Interviewer: What is the target, and where does the binder sit?

Designer: It is an HMA domain-containing protein from Bacteroidota, possibly a single domain of it. The site combines helical stretches and loops, faced by a 94-residue helical minibinder. All structures and binding effects here are predicted by computer, not measured.

Interviewer: The target sequence is: MKKVILSGAVIAILGLASCKNETKKETETATIEASNKMAMTNLSFGVRGNCGMCKKTIENAVNNVEGVTSANWNVDKKKIDVSFDETKTDIMSIHNAIAASGYDTEKVLGDKEAYKNLPGCCQYDHEMKMNQ

The starting binder is: MRRRVRRLLRRIDRTGSRRAMRLLIEMYRRASLRRRGEMLRAAEDTALEMGWTREEAWEFLSVISMPGPAAEELGLRVVRRTRRERRRRGTFPW

The predicted pose of the binder on its target:
């Protein structure tokens, strides 16, 4: 299906004009180039947590997602800044990884069993305001 | 809450007061989850201001949030250790 490849190599649209008369393996080249291209995205969202120990766990959970290149959770703002490759992952996979470690995000509540297993100092209030 | 936690932790750090440690732990245990989070943040900030390393502060937070009777003595041990380590870090050959 997606081998429909665009075949028209058309990102080529981009390839524009001149390529049209000359195909350099048009569709496969475009497909290969598209699949090899890193598409970096920077996004931010709220994540609950008490202190710097939470920061380490939250950031580790995000950094273990393939395609993430950076994660920085701000303890005071309850906000994480992430950078990731959209060809390898997406923002909801990142939310889900954080939630699996027991931490609430703006989109996904933390897993209850993981939360119970956090150190007591990391068992935050589920009504804590975040992304401030 | 920040001011009370700051005052108690500074007293514990300065004097090794077991009573101040007990009060801090009892305040924590009686607090709501929201207040506990506020107390932990205040304690972390205060510890860093007093020159504790981040690791020392985190160990202390873990200890004061423990259930059971051991938290008081373990908390005092963290304080004594960080006092020794802070003296060593400030030592210069001159």
């Amino acid at each position: 299906m997606k081998k429909v490849i665009l075949s028209g190599a058309v990102i080529a649209i981009l390839g524009l004009a001149s390529c049209k008369n000359e195909t350099k393996k048009e569709t496969e080249t475009a497909t290969i180039e598209a699949s090899n291209k890193m598409a970096m995205t920077n996004l931010s969202f709220g994540v609950r947590g008490n202190c710097g120990m939470c920061k380490k766990t939250i950031e580790n959970a995000v950094n273990n997602v393939e395609g993430v290149t950076s994660a920085n959770w701000n303890v005071d703002k309850k906000k994480i800044d992430v950078s990731f490759d959209e060809t390898k992952t997406d923002i909801m996979s990142i939310h889900n990884a954080i939630a699996a470690s027991g931490y609430d995000t703006e989109k996904v509540l933390g897993d209850k069993e993981a939360y119970k297993n956090l150190p007591g100092c990391c068992q935050y209030d589920h009504e804590m305001k975040m992304n401030q | 809450m920040r001011r009370r936690v700051r005052r108690l932790l500074r007293r514990i750090d300065r004097t090794g007061s077991r009573r101040a440690m007990r009060l801090l732990i009892e305040m924590y245990r009686r607090a709501s989850l929201r207040r506990r989070g506020e107390m932990l943040r205040a304690a972390e900030d205060t510890a860093l201001e007093m020159g504790w390393t981040r690791e020392e502060a985190w160990e202390f937070l873990s200890v004061i949030s423990m259930p059971g009777p051991a938290a008081e003595e373990l908390g005092l041990r963290v304080v004594r250790r960080t006092r020794r380590e802070r003296r060593r870090r400030g030592t210069f050959p001159w």

What does the binder mutation pair L33G/L61F do?

Designer: It is expected to hurt. Originally, L33 in helix 3 rests against target D125, and L61 in helix 4 against target C51 and C121. The variant cannot be placed reliably, so contacts don't reveal which mutation matters.

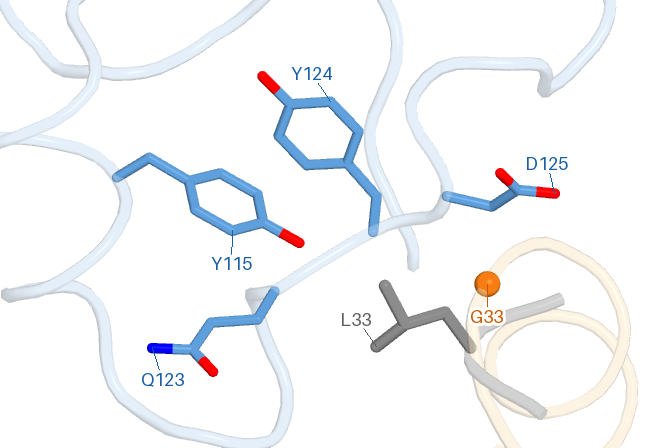
L33G overlaid on the earlier pose, with the old side chain gray, the new one orange, and target Y115, Q123, Y124 and D125 blue. Only one of the repeated predictions is pictured each time, with dashes for its possible hydrogen bonds; the text follows the consensus of the predictions, so the two can differ.

Interviewer: What about E44L, in helix 3?

Designer: This is also expected to hurt. E44 hydrogen-bonds to the backbone of target G52. Leucine's side chain cannot, a plausible cause, although its placement is uncertain.

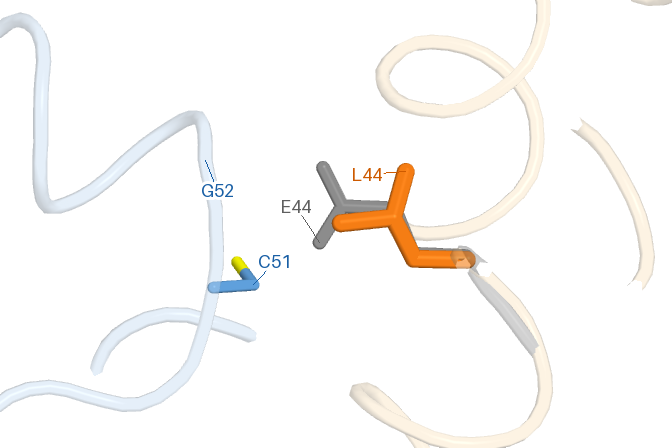
E44L overlaid on the earlier pose, near target C51 and G52.

Interviewer: And R41Y/W58L?

Designer: The pair is predicted to hurt. R41 touches target V75 and forms a salt bridge with target D76, while W58 in helix 4 covers target G52 and M53. A charge and a broad ring disappear together, and no dependable pose emerges.

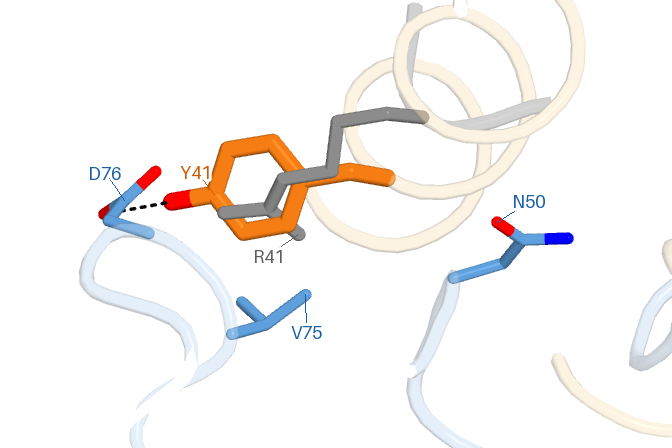
R41Y beside target N50, V75 and D76.

Interviewer: How does R34K/L40I fare?

Designer: It is expected to help greatly, becoming the best design so far. K34 only grazes target D125, where arginine packed. I40 keeps leucine's contact with target C121 and adds target C51, which binder L61 releases. Isoleucine's branching may suit these cysteines, but neither mutation is tested alone.

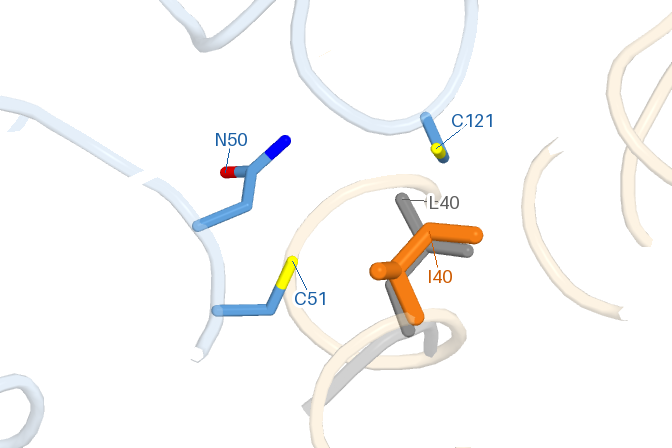
L40I beside target N50, C51 and C121.

Interviewer: With those carried forward, what does G37M do?

Designer: It should hurt badly. G37 in helix 3 lightly brushes target N50. Methionine gives no trustworthy pose, perhaps because there is little room for a side chain.

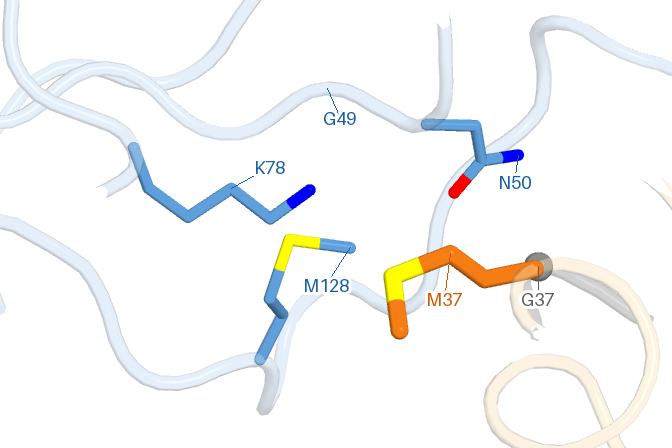
G37M near target G49, N50, K78 and M128.

Interviewer: What about Y28W/E44M?

Designer: That is expected to hurt severely. Y28 in helix 2 hydrogen-bonds to the target backbone at G120, while E44 bonds to target G52 and touches target C51. Both original bonding groups are removed, though the resulting arrangement is unclear.

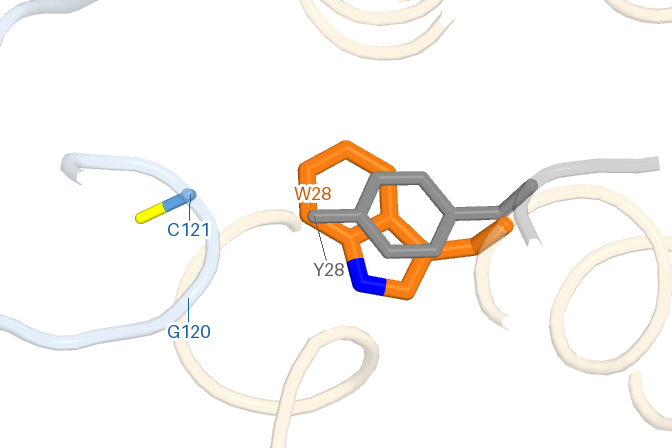
Y28W beside target G120 and C121.

Interviewer: And S62M, in helix 4?

Designer: It is expected to help, and joins the best design so far. Serine only skims target M53, P119 and C121. The longer, nonpolar methionine settles against target M53, probably improving hydrophobic packing.

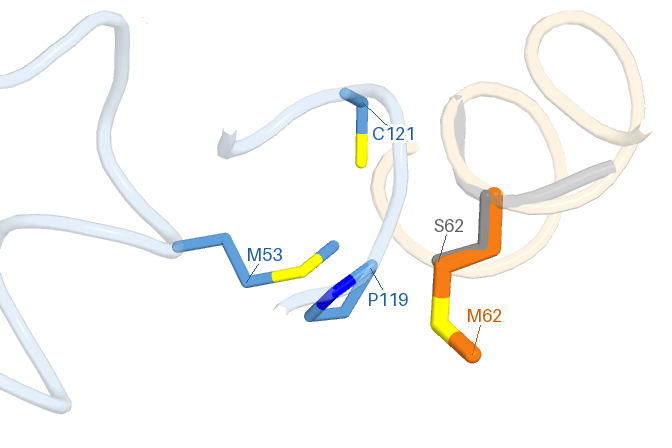
S62M near target M53, P119 and C121.

Interviewer: What happens with E44T?

Designer: It is predicted to hurt greatly. Threonine seems too short to reach target G52 and makes no stable contact. Binder I40 gains target N50, but R41 loses target V75, and W58 loses a contact with target K56.

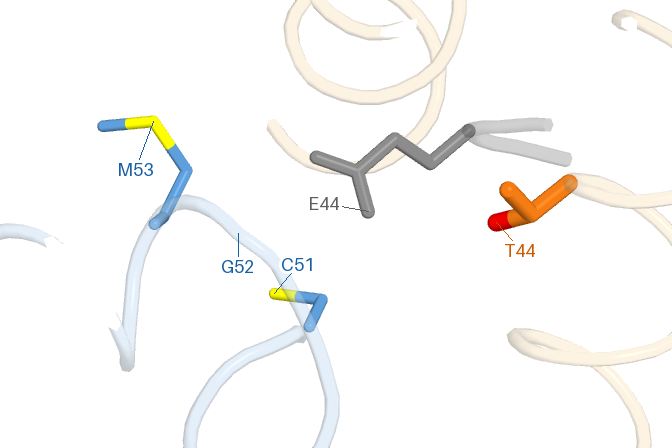
E44T near target C51, G52 and M53.

Interviewer: And W58I?

Designer: That should hurt. Isoleucine retains target G52 and M53 but not K56, suggesting that tryptophan's breadth matters. New contacts from binder E44 and L61 to target C51 apparently don't compensate.

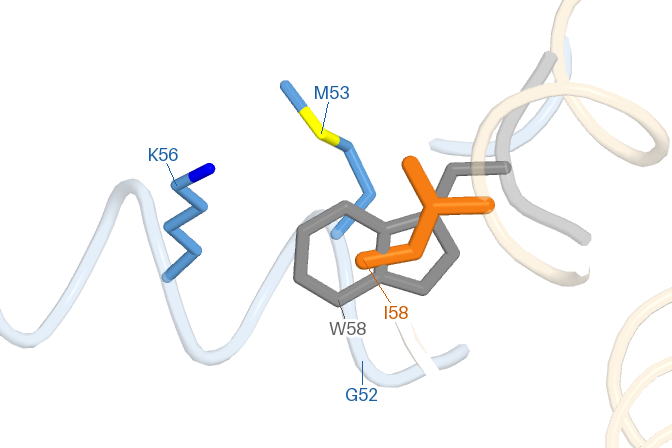
W58I beside target G52, M53 and K56.

Interviewer: What does E44Q do?

Designer: It is expected to hurt badly. Glutamine matches glutamate's length, yet loses the hydrogen bond and merely brushes target C51 and G52. This suggests the backbone there favors a charged carboxylate as its partner.

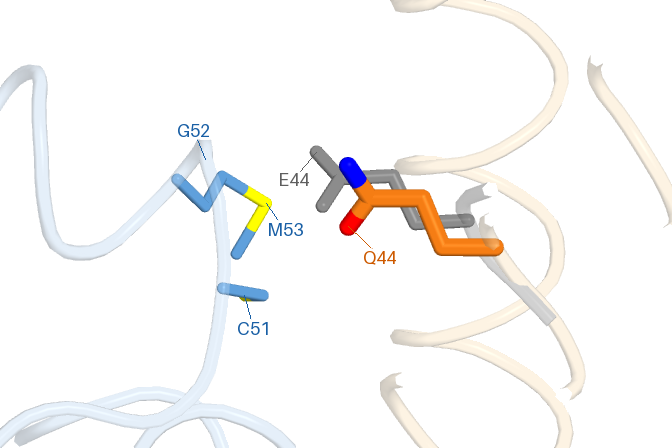
E44Q near target C51, G52 and M53.

Interviewer: How about R41M/W58I?

Designer: Together they should hurt severely. M41 trades target V75 and the D76 salt bridge for target N50. Here I58 keeps tryptophan's partners, while binder L33 gains target Y124 and E44 gains target C51. Since W58I alone costs less, replacing arginine probably adds to the damage.

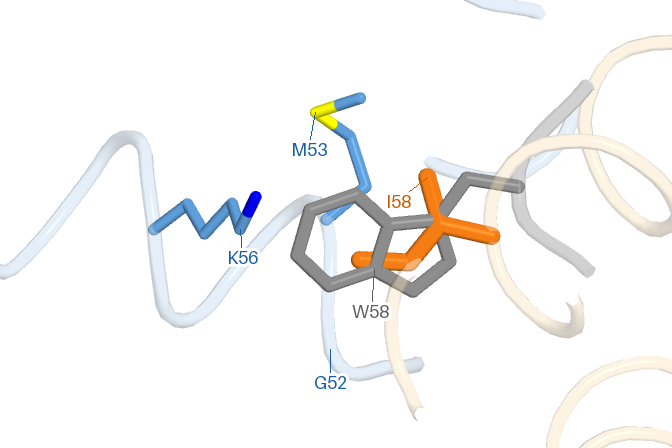
W58I with target G52, M53 and K56.

Interviewer: And W58I/M62W?

Designer: This design is expected to hurt binding. W62 keeps target M53 and adds P119, and binder L61 gains target C51, but I58 loses target K56. A ring one helical turn along apparently cannot replace the one at 58.

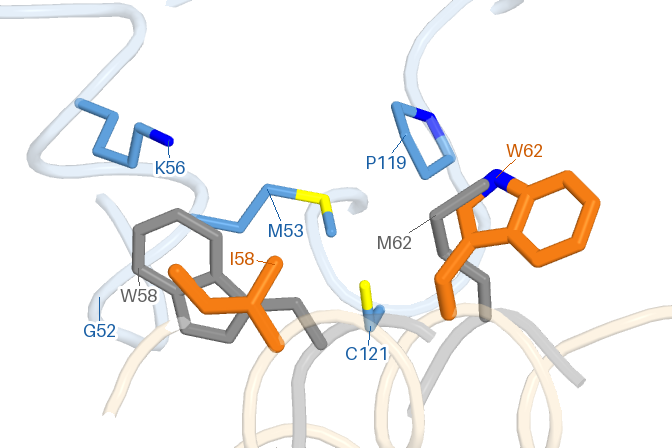
W58I/M62W near target G52, M53, K56, P119 and C121.

Interviewer: What about K34H/S65W?

Designer: It is predicted to hurt greatly. In the best design so far, K34 rests on target D125, while S65 nestles against target G120 and C121, hydrogen-bonding to the latter's backbone. Both replacements make only glancing contact. Tryptophan may be too bulky, though histidine could contribute.

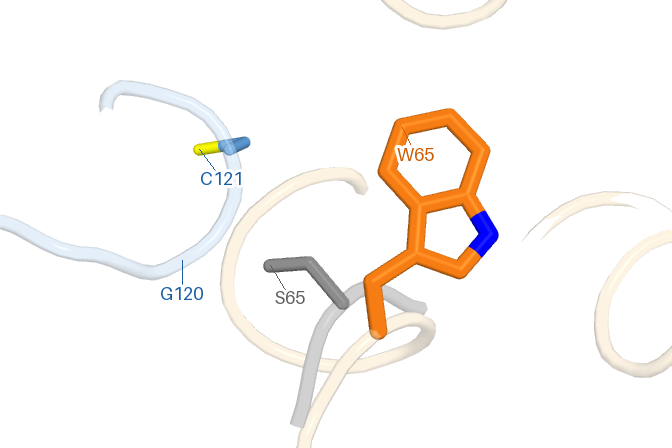
S65W beside target G120 and C121.

Interviewer: And L33E?

Designer: Expect it to hurt badly. Glutamate still touches target D125 and gains a hydrogen bond to target Y115, but it brings two negative charges together. Repulsion probably outweighs the bond, and binder K34 also loses its packing against that aspartate.

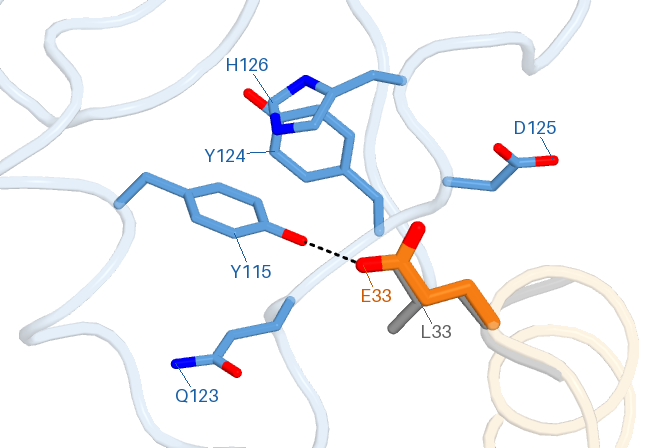
L33E near target Y115, Q123, Y124, D125 and H126.

Interviewer: What does L33K/R54E do?

Designer: It is expected to help, so both mutations are kept. K33 preserves contact with target D125, offers an opposite charge, and hydrogen-bonds to target Q123. Binder position 54 has no lasting target contact before or after. Lysine offers the easier explanation, but its effect isn't isolated.

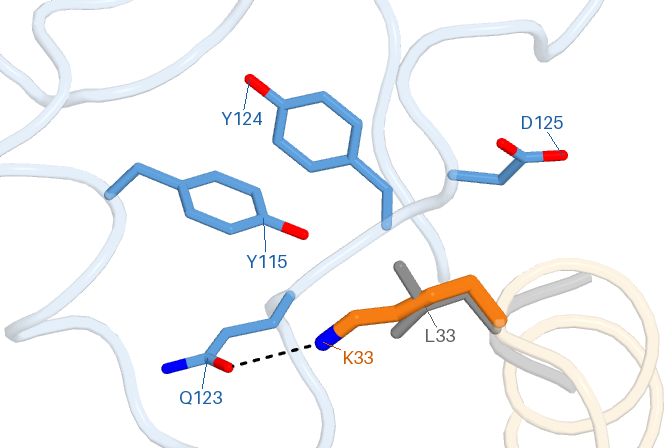
L33K near target Y115, Q123, Y124 and D125.

Interviewer: And L61K?

Designer: That should hurt severely. L61 lies against target C121, and lysine leaves the binding arrangement unresolved. Burying a charge in this nonpolar contact is probably costly.

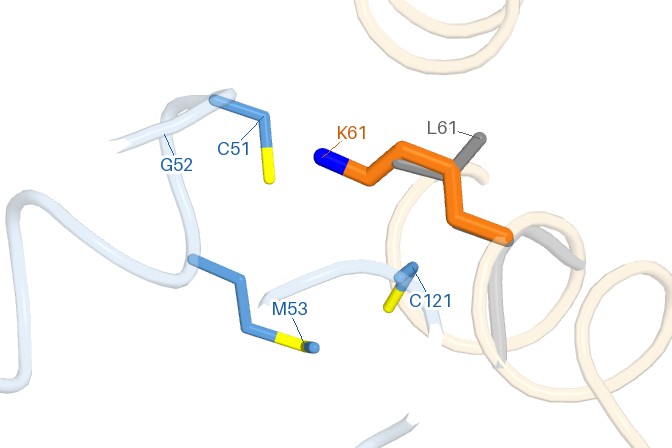
L61K overlaid on the earlier pose, near target C51, G52, M53 and C121.

Interviewer: How does K34E/R41K fare?

Designer: It is expected to make little difference, and isn't kept. K34 now scarcely reaches target D125, and glutamate puts a like charge nearby. K41 keeps target V75 but loses the salt bridge to target D76. The contacts don't explain this tolerance, though retaining a positive charge at 41 may matter.

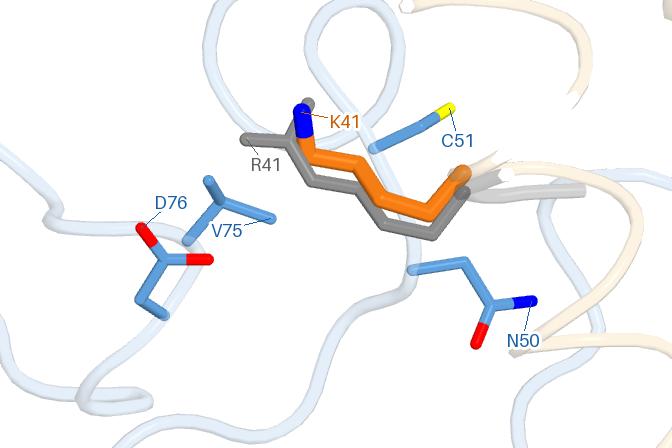
R41K near target N50, C51, V75 and D76.

Interviewer: What about G37R?

Designer: It is predicted to hurt greatly. Where glycine hardly touched, arginine presses against target N50 and M128, and binder R41 gains target C51. However, R37 approaches the positive target K78. Repulsion may contribute, but crowding would also account for the uncharged methionine's result.

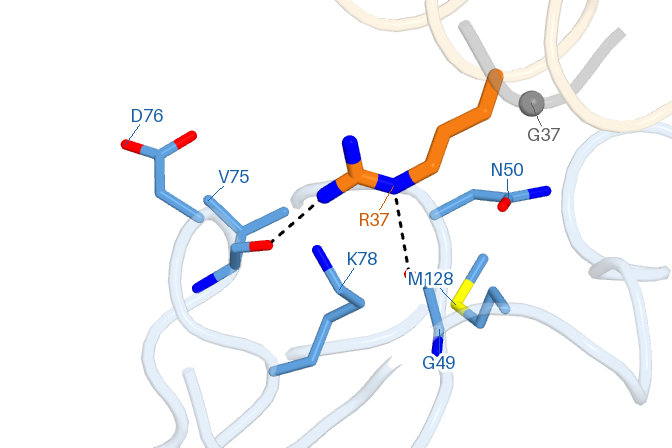
G37R near target N50, D76, K78 and M128.

Interviewer: And W58V/M62I?

Designer: The pair is expected to hurt badly. Both positions retain target M53, but V58 loses target G52 and K56, and I62 loses target P119, which methionine reaches in the best design so far. These shorter, branched side chains seem to cover too little surface.

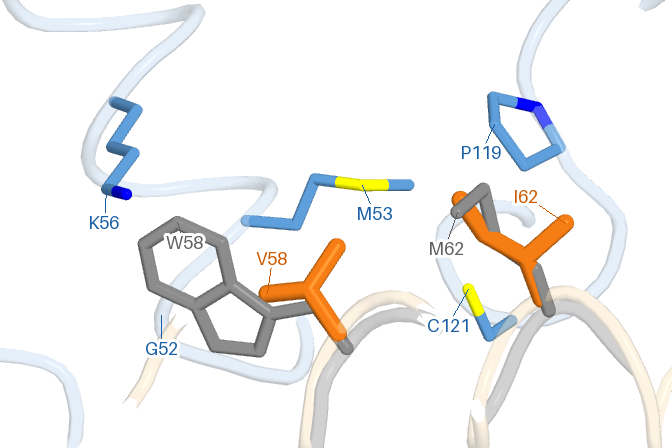
W58V/M62I near target G52, M53, K56, P119 and C121.

Interviewer: Which design comes out best overall?

Designer: The one carrying L33K/R34K/L40I/R54E/S62M. Together these mutations are expected to help greatly relative to the start, and the interface is confidently predicted.

Its sequence is: MRRRVRRLLRRIDRTGSRRAMRLLIEMYRRASKKRRGEMIRAAEDTALEMGWTEEEAWEFLMVISMPGPAAEELGLRVVRRTRRERRRRGTFPW

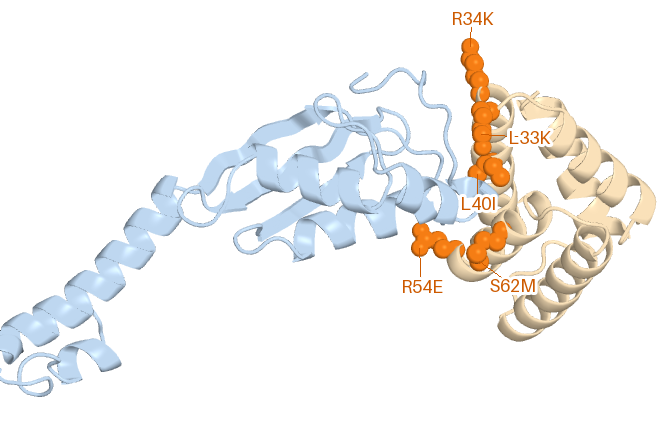
The final complex, with the target pale blue, the binder pale orange, and side chains that differ from the start as orange spheres.

Interviewer: What does this target want from a binder?

Designer: The predictions favor a nonpolar center, with binder I40 against target C51 and C121, and binder L61 against the latter. Beside it, a broad W58 spans target G52, M53 and K56, and a flexible M62 reaches target M53 and P119.

They also favor hydrogen bonds from binder E44, Y28 and S65 to the target backbone at G52, G120 and C121, respectively. The case for glutamate is clearest, since the other two change only in pairs. Around the edge, positive side chains at binder 33 and 41 appear to suit target D125 and D76.

The changes to avoid, by these predictions, are bulk at binder 37 and probably 65, negative charge at 33, lysine at 61, a smaller side chain at 58, and loss of the carboxylate at 44.